The target is peptidyl-prolyl cis-trans isomerase-like 4 from Sphingobacteriaceae, possibly a single domain of it.

Target sequence: MTKLFVVGFPRDMDKTELLELFSLHGLVDLVTVVTDKETDVSLGYGFIHMNDEAGARRAIAALDGAEIDDRKISVRVADNKNAPVAPTPPPVKKKRPRRTF

Starting binder: SEAALRRQYAEMYEQYREMAIENLAREAGLPPEGATEEDLPPEARRLLRKIMRQVREFLEEELEAELSQ

Computed backbone of the complex, before any changes:
Amino acid sequence: MTKLFVVGFPRDMDKTELLELFSLHGLVDLVTVVTDKETDVSLGYGFIHMNDEAGARRAIAALDGAEIDDRKISVRVADNKNAPVAPTPPPVKKKRPRRTF
Amino acid sequence: SEAALRRQYAEMYEQYREMAIENLAREAGLPPEGATEEDLPPEARRLLRKIMRQVREFLEEELEAELSQ
């Protein structure tokens, strides 16, 4: 299991959207969104636990430095050594489609 | 290797704090590389404290679960 920290995503992005996004890259075991405890509003920070390291590396390569709704996000593995030498993240610009159900 | 596990979690906390500071600096229009908490405007520093309190709580729960096995 690989633990990821995700930073800077849009505040209206919820657990389901994060789960869908990271599931493109591998099996996700846990999604936790950091919220303001008084209001339950997302702060745009979260933890993702992925089942395998390969899926986590694909997620980092695809998402670290990406833009979602004009917000740049960061994704890094929780490592007890130097942060992995992140290759310069590919500049990915995505407009998140609005969810209309 | 309880001491090693606690040290690993302390390092994770520091990495997450650095990531949070960089993001808050970017949102404030400051250079994110090398930013420190003192560089942040007061509103961003308050937000950092809210974020890091919850980060610490999460990491402490994870650490306790690992220590309990």

Nothing here has been tested in the laboratory: the structures and all effects on binding are a model's predictions.

L47→E, in the binder's second helix, is expected to give a stronger binder than the starting design. The leucine lies against target L43, whereas the glutamate forms a salt bridge with target R11, which suggests that this site rewards charge pairing more than a small hydrophobic contact. Contacts also adjust along the first helix, where binder M12 and Q15 now meet target F5. This mutant becomes the reference.

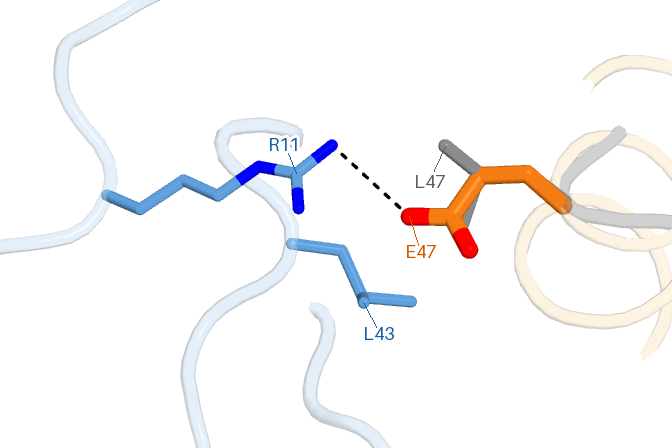
L47→E beside target R11 and L43, with the old side chain in gray, the new one in orange and target residues in blue. Dashes in these pictures mark polar contacts in a single prediction; the discussion ignores those that don't recur across predictions.

Q8→M + Y16→V + M19→Y + F58→D ranks about level with the reference, which is retained. The binder adopts a different pose. Its V16 still touches target F5 and Y45 but lacks the tyrosine's reach to V7 and F47, and its D58 gives up packing against target T32 and F47 for a salt bridge with K37. Binder Y19 hydrogen-bonds to target R71 and the F9 backbone, while binder M8 moves from target D79 to V77 and A78. The new contacts may simply offset those lost.

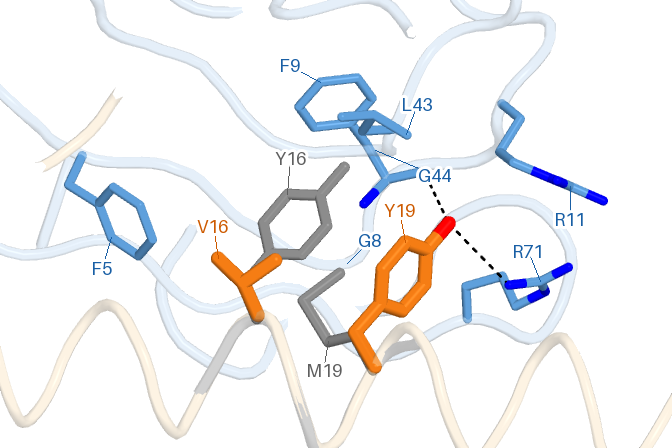
M19→Y and Y16→V near target F5, G8, F9 and R71, with the old binder laid onto the new pose.

Q15→M + Y16→F + Q54→Y + F58→Y brings a predicted gain. Binder F16 keeps the tyrosine's contacts with target F5, V7, Y45 and F47, without its backbone hydrogen bonds. Binder M15 likewise drops backbone hydrogen bonds and lies across target F5, R76 and A78. On the second helix, Y54 covers target T32 and V34 and bonds to the V33 backbone, while Y58 preserves the old packing and adds a hydrogen bond to target H49. Nonpolar groups in the middle and hydroxyls toward the edge plausibly suit this aromatic sheet, although no one substitution can be credited. All four pass into the new reference.

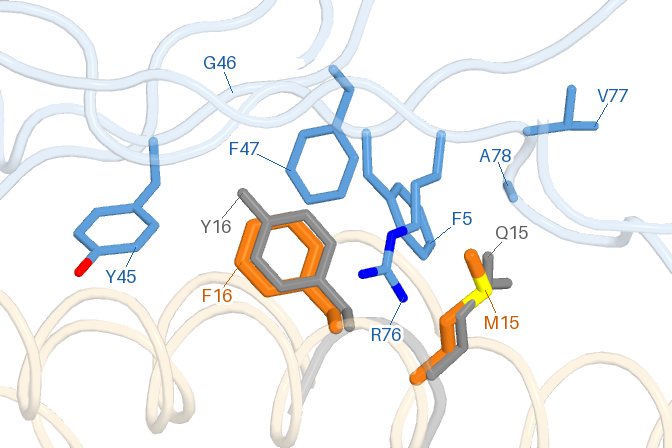
Y16→F and Q15→M among target F5, Y45, F47, R76 and A78.

M15→I + E57→Q is predicted to be harmless but no help, and is not kept. The branched isoleucine holds on to target F5 and touches N80 instead of R76 and A78. Binder Q57 replaces a salt bridge to target K37 with a hydrogen bond. Each position keeps a main partner, which may be why little changes.

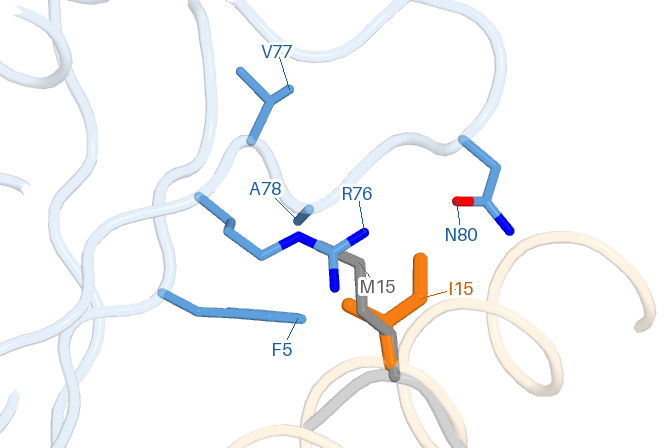
M15→I with target F5, R76, A78 and N80.

Y9→H + E47→G + I51→V + Y58→F is a much poorer predicted binder and is discarded. Binder H9 only grazes target K3, to which the tyrosine was hydrogen-bonded. Glycine at binder position 47 forfeits the salt bridge with target R11 and is also a poor helix former. Binder F58 cannot bond to target H49, and nearby Y54 loses its bond to the target backbone. Binder V51 still meets target L43 and Y45, so the lost polar links are the likelier cause, though their shares cannot be separated.

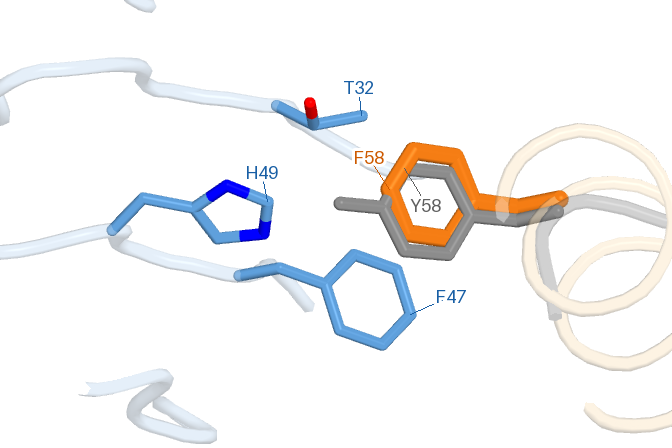
Y58→F next to target T32, F47 and H49.

E27→Q + E47→K + I51→Y + E57→I produces a large predicted loss, and the reference stands. The mutant cannot be placed reliably on the target, so only the old contacts offer clues. The three binder glutamates pair with target R71, R11 and K37, respectively. All these charges are removed, and the one facing R11 is reversed. A tyrosine may also be too bulky for the space that binder I51 fills against target L43 and Y45.

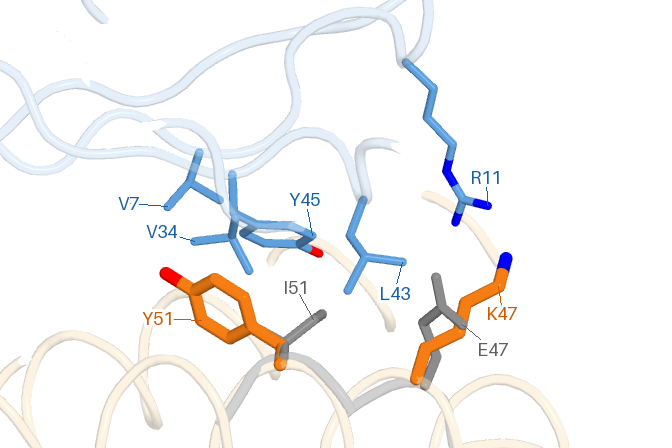
I51→Y and E47→K near target R11, L43 and Y45, with the mutant laid onto the earlier design's pose.

With F16→M + E62→V, the design ranks worse, and the pair is dropped. Binder M16 keeps target F5 and F47 and picks up A78, but no longer reaches V7 or Y45. Binder V62 merely rests against target K3, without the glutamate's salt bridge to it or hydrogen bond to H49. The pose shifts, binder M12 and M15 leave target F5, and binder Y9 loses its bond to target K3. A flexible chain may seat the first helix less well than a flat ring, but either substitution could contribute.

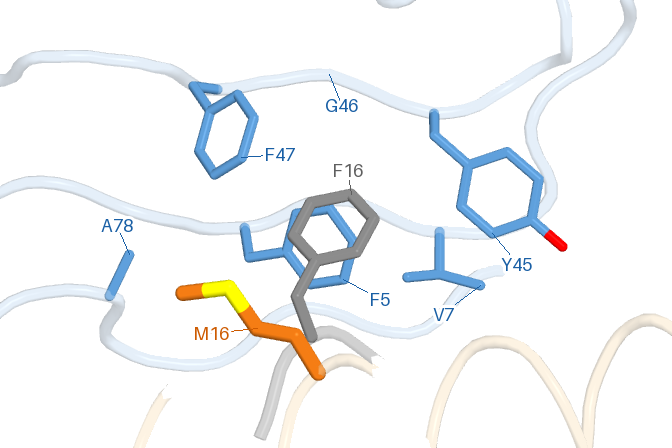
F16→M with target F5, V7, Y45, F47 and A78.

I51→V alone makes no real predicted difference, so the reference keeps isoleucine. Valine is a carbon smaller yet touches the same target residues, L43 and Y45. Its neutrality here suggests that the large loss in the earlier mutant containing it came mainly from the accompanying substitutions.

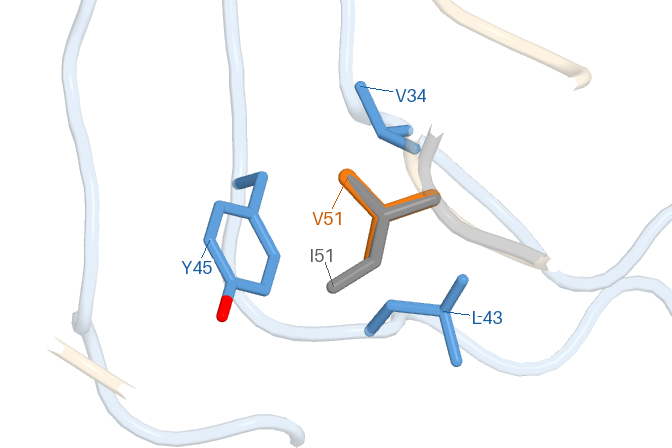
I51→V against target V34, L43 and Y45.

I51→K + R53→N is expected to be a far weaker binder and is set aside. No dependable arrangement of the complex emerges. In the reference, binder I51 sits against nonpolar surface on target L43 and Y45, and binder R53 leans on target K37. Burying a lysine's charge in the former site would probably be costly, and asparagine favors a helix less than arginine does.

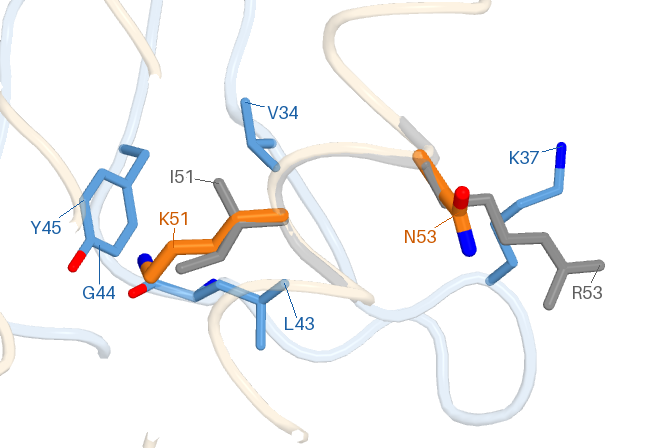
I51→K and R53→N near target K37, L43 and Y45, with the mutant laid onto the earlier design's pose.

M19→Q + E22→Q + N23→L + E66→R ranks far worse, leaving the reference in place. Its position on the target is uncertain, but several liabilities can be inferred. Binder M19, which spans target F5, V7, S74 and R76, becomes polar. Leucine cannot reproduce the hydrogen bond from binder N23 to target Y45, and arginine at binder position 66 brings a like charge to target K3 in place of a salt bridge. Binder E22 has no lasting contact to lose.

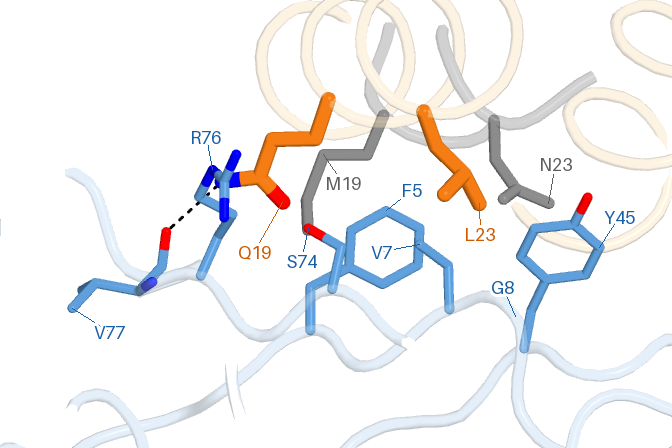
M19→Q and N23→L with target F5, V7, Y45, S74 and R76.

For E66→D, the prediction is essentially unchanged, and the substitution is not adopted. The shorter aspartate still forms the salt bridge with target K3. Near the end of the binder's second helix, the exact length of the acidic side chain appears to matter little.

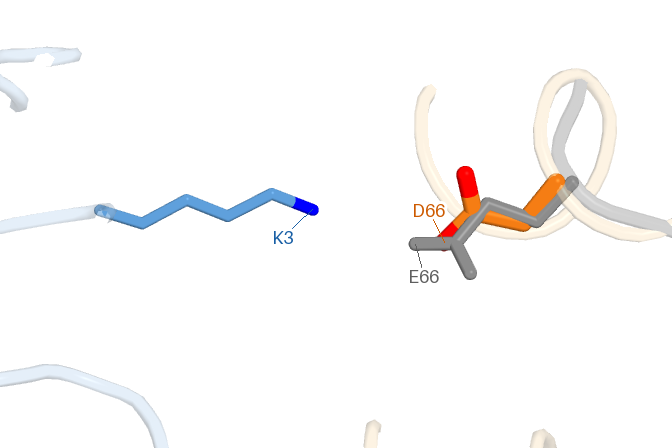
E66→D beside target K3.

F16→Q + E22→F + Y54→F + Y58→V is predicted to be very harmful and goes no further. The model finds no convincing way to dock it. Glutamine removes the binder ring that lies among target F5, V7, Y45 and F47, while valine removes another from target T32 and F47. The hydrogen bonds from binder Y54 to the target V33 backbone and from binder Y58 to target H49 also lose their hydroxyls, and binder F22 may be left exposed. Stripping aromatic contacts from both helices at once is a plausible cause.

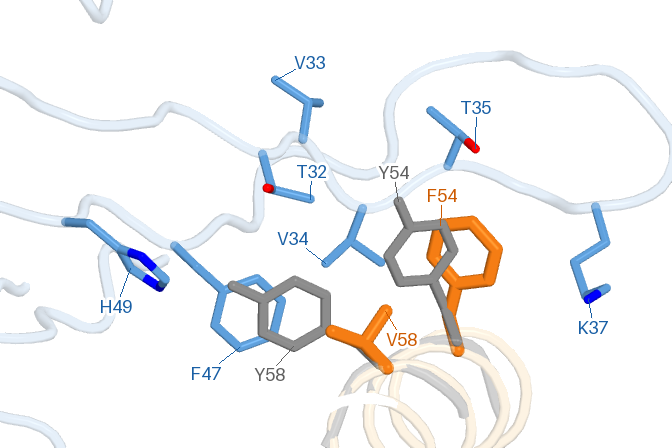
Y54→F and Y58→V near target T32, V33, F47 and H49, with the mutant laid onto the earlier design's pose.

R53→Q ranks alongside the reference and does not replace it. Binder R53 lies against target K37, which the glutamine only brushes, so that contact seems dispensable. This points toward I51→K as the main problem in the earlier pair, although position 53 carried asparagine there.

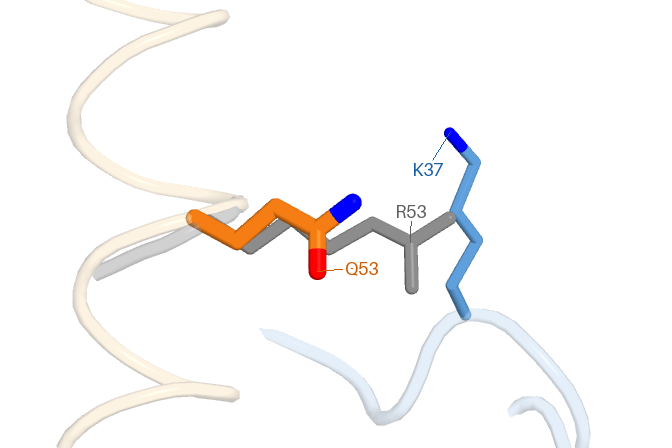
R53→Q near target K37.

L24→I yields neither a predicted gain nor a loss, and leucine stays. Both binder side chains make only glancing contact with target Y45, so a change in branching has little interface to affect.

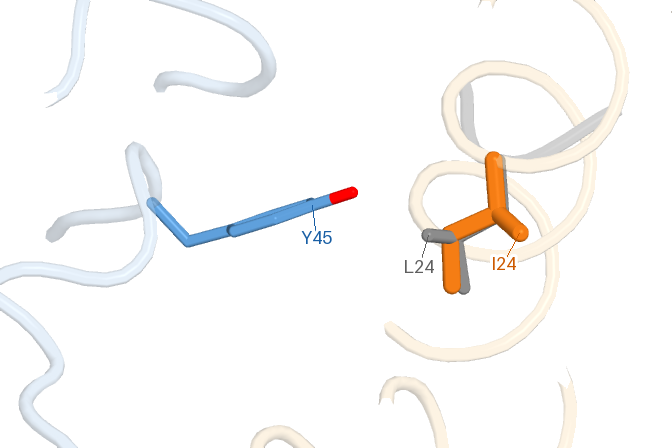
L24→I near target Y45.

V55→A + E62→Q is a better predicted binder. The alanine largely withdraws from target F47, and binder Q62 stays against target K3 but loses the salt bridge and the hydrogen bond to H49. Meanwhile binder Y54 gains target F47 and binder L59 gains target F5, while binder M15 and Y58 release target R76 and T32, respectively. The smaller residue at 55 may let the second helix settle differently on the sheet, but neither substitution is tested alone. The charge at binder position 62 is evidently not essential in this setting. The mutant takes over as the reference.

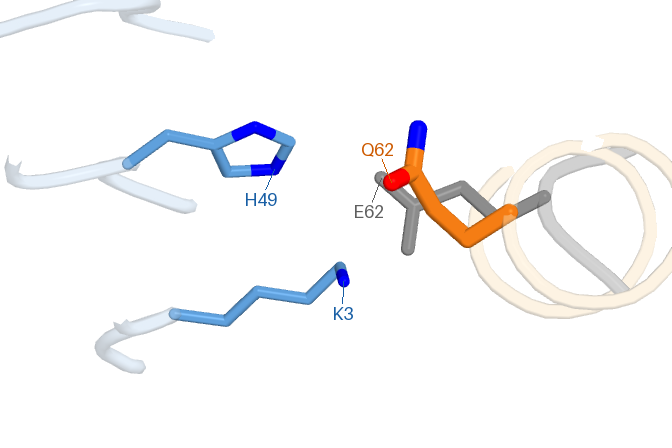
E62→Q with target K3 and H49.

F16→W carries a large predicted loss and is not retained. Tryptophan keeps the phenylalanine's contacts with target F5, V7, Y45 and F47 and adds G46. Elsewhere binder Y58 regains target T32 and binder M12 loses target D79. These contacts do not explain so large a drop; the bigger ring may fit the site only with strain.

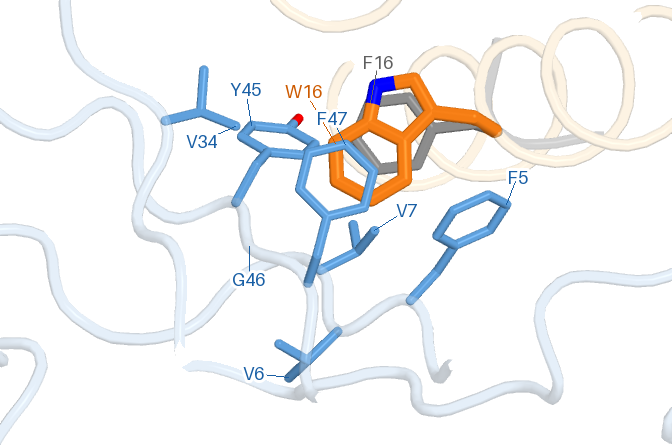
F16→W among target F5, V7, Y45, G46 and F47.

The best design overall combines Q15→M + Y16→F + L47→E + Q54→Y + V55→A + F58→Y + E62→Q. It ranks far better than the starting binder, and its interface is predicted with confidence.

Final binder: SEAALRRQYAEMYEMFREMAIENLAREAGLPPEGATEEDLPPEARRELRKIMRYAREYLEEQLEAELSQ

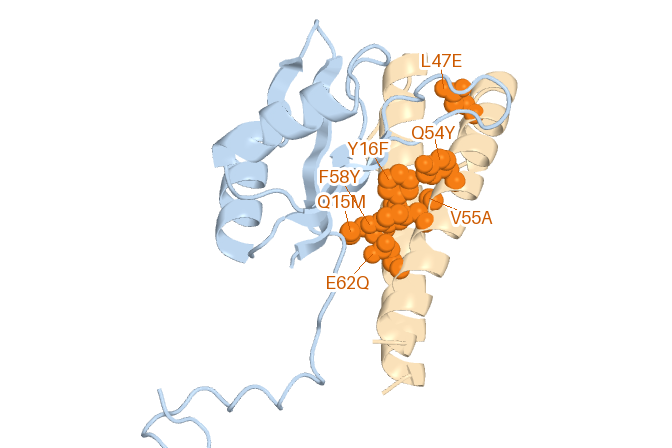
The final complex, with the target in pale blue, the binder in pale orange and side chains that differ from the start as orange spheres.

The predictions favor a binder that covers the target's F5, V7, Y45 and F47 with closely fitted nonpolar side chains. Phenylalanine suits binder position 16, flanked by M12, M15 and M19, with N23 hydrogen-bonding to target Y45. On the second helix, position 51 takes isoleucine or valine, and the best design has tyrosines at 54 and 58 that combine packing with hydrogen bonds to the target V33 backbone and H49. It also pairs a small residue at 55 with glutamine at 62.

Around this core, the predictions favor acidic residues facing the target's basic ones. Binder E47 opposite target R11 has the clearest support, while binder positions 27, 57 and 66 pair with target R71, K37 and K3. Conservative substitutions at binder positions 15, 24, 53, 57 and 66 are tolerated. Tryptophan at 16 is to be avoided. On the less direct evidence of combined mutants, so are polar residues at 16 or 19, a charged or bulky residue at 51, positive charges at 47 or 66, and the loss of several polar links at once.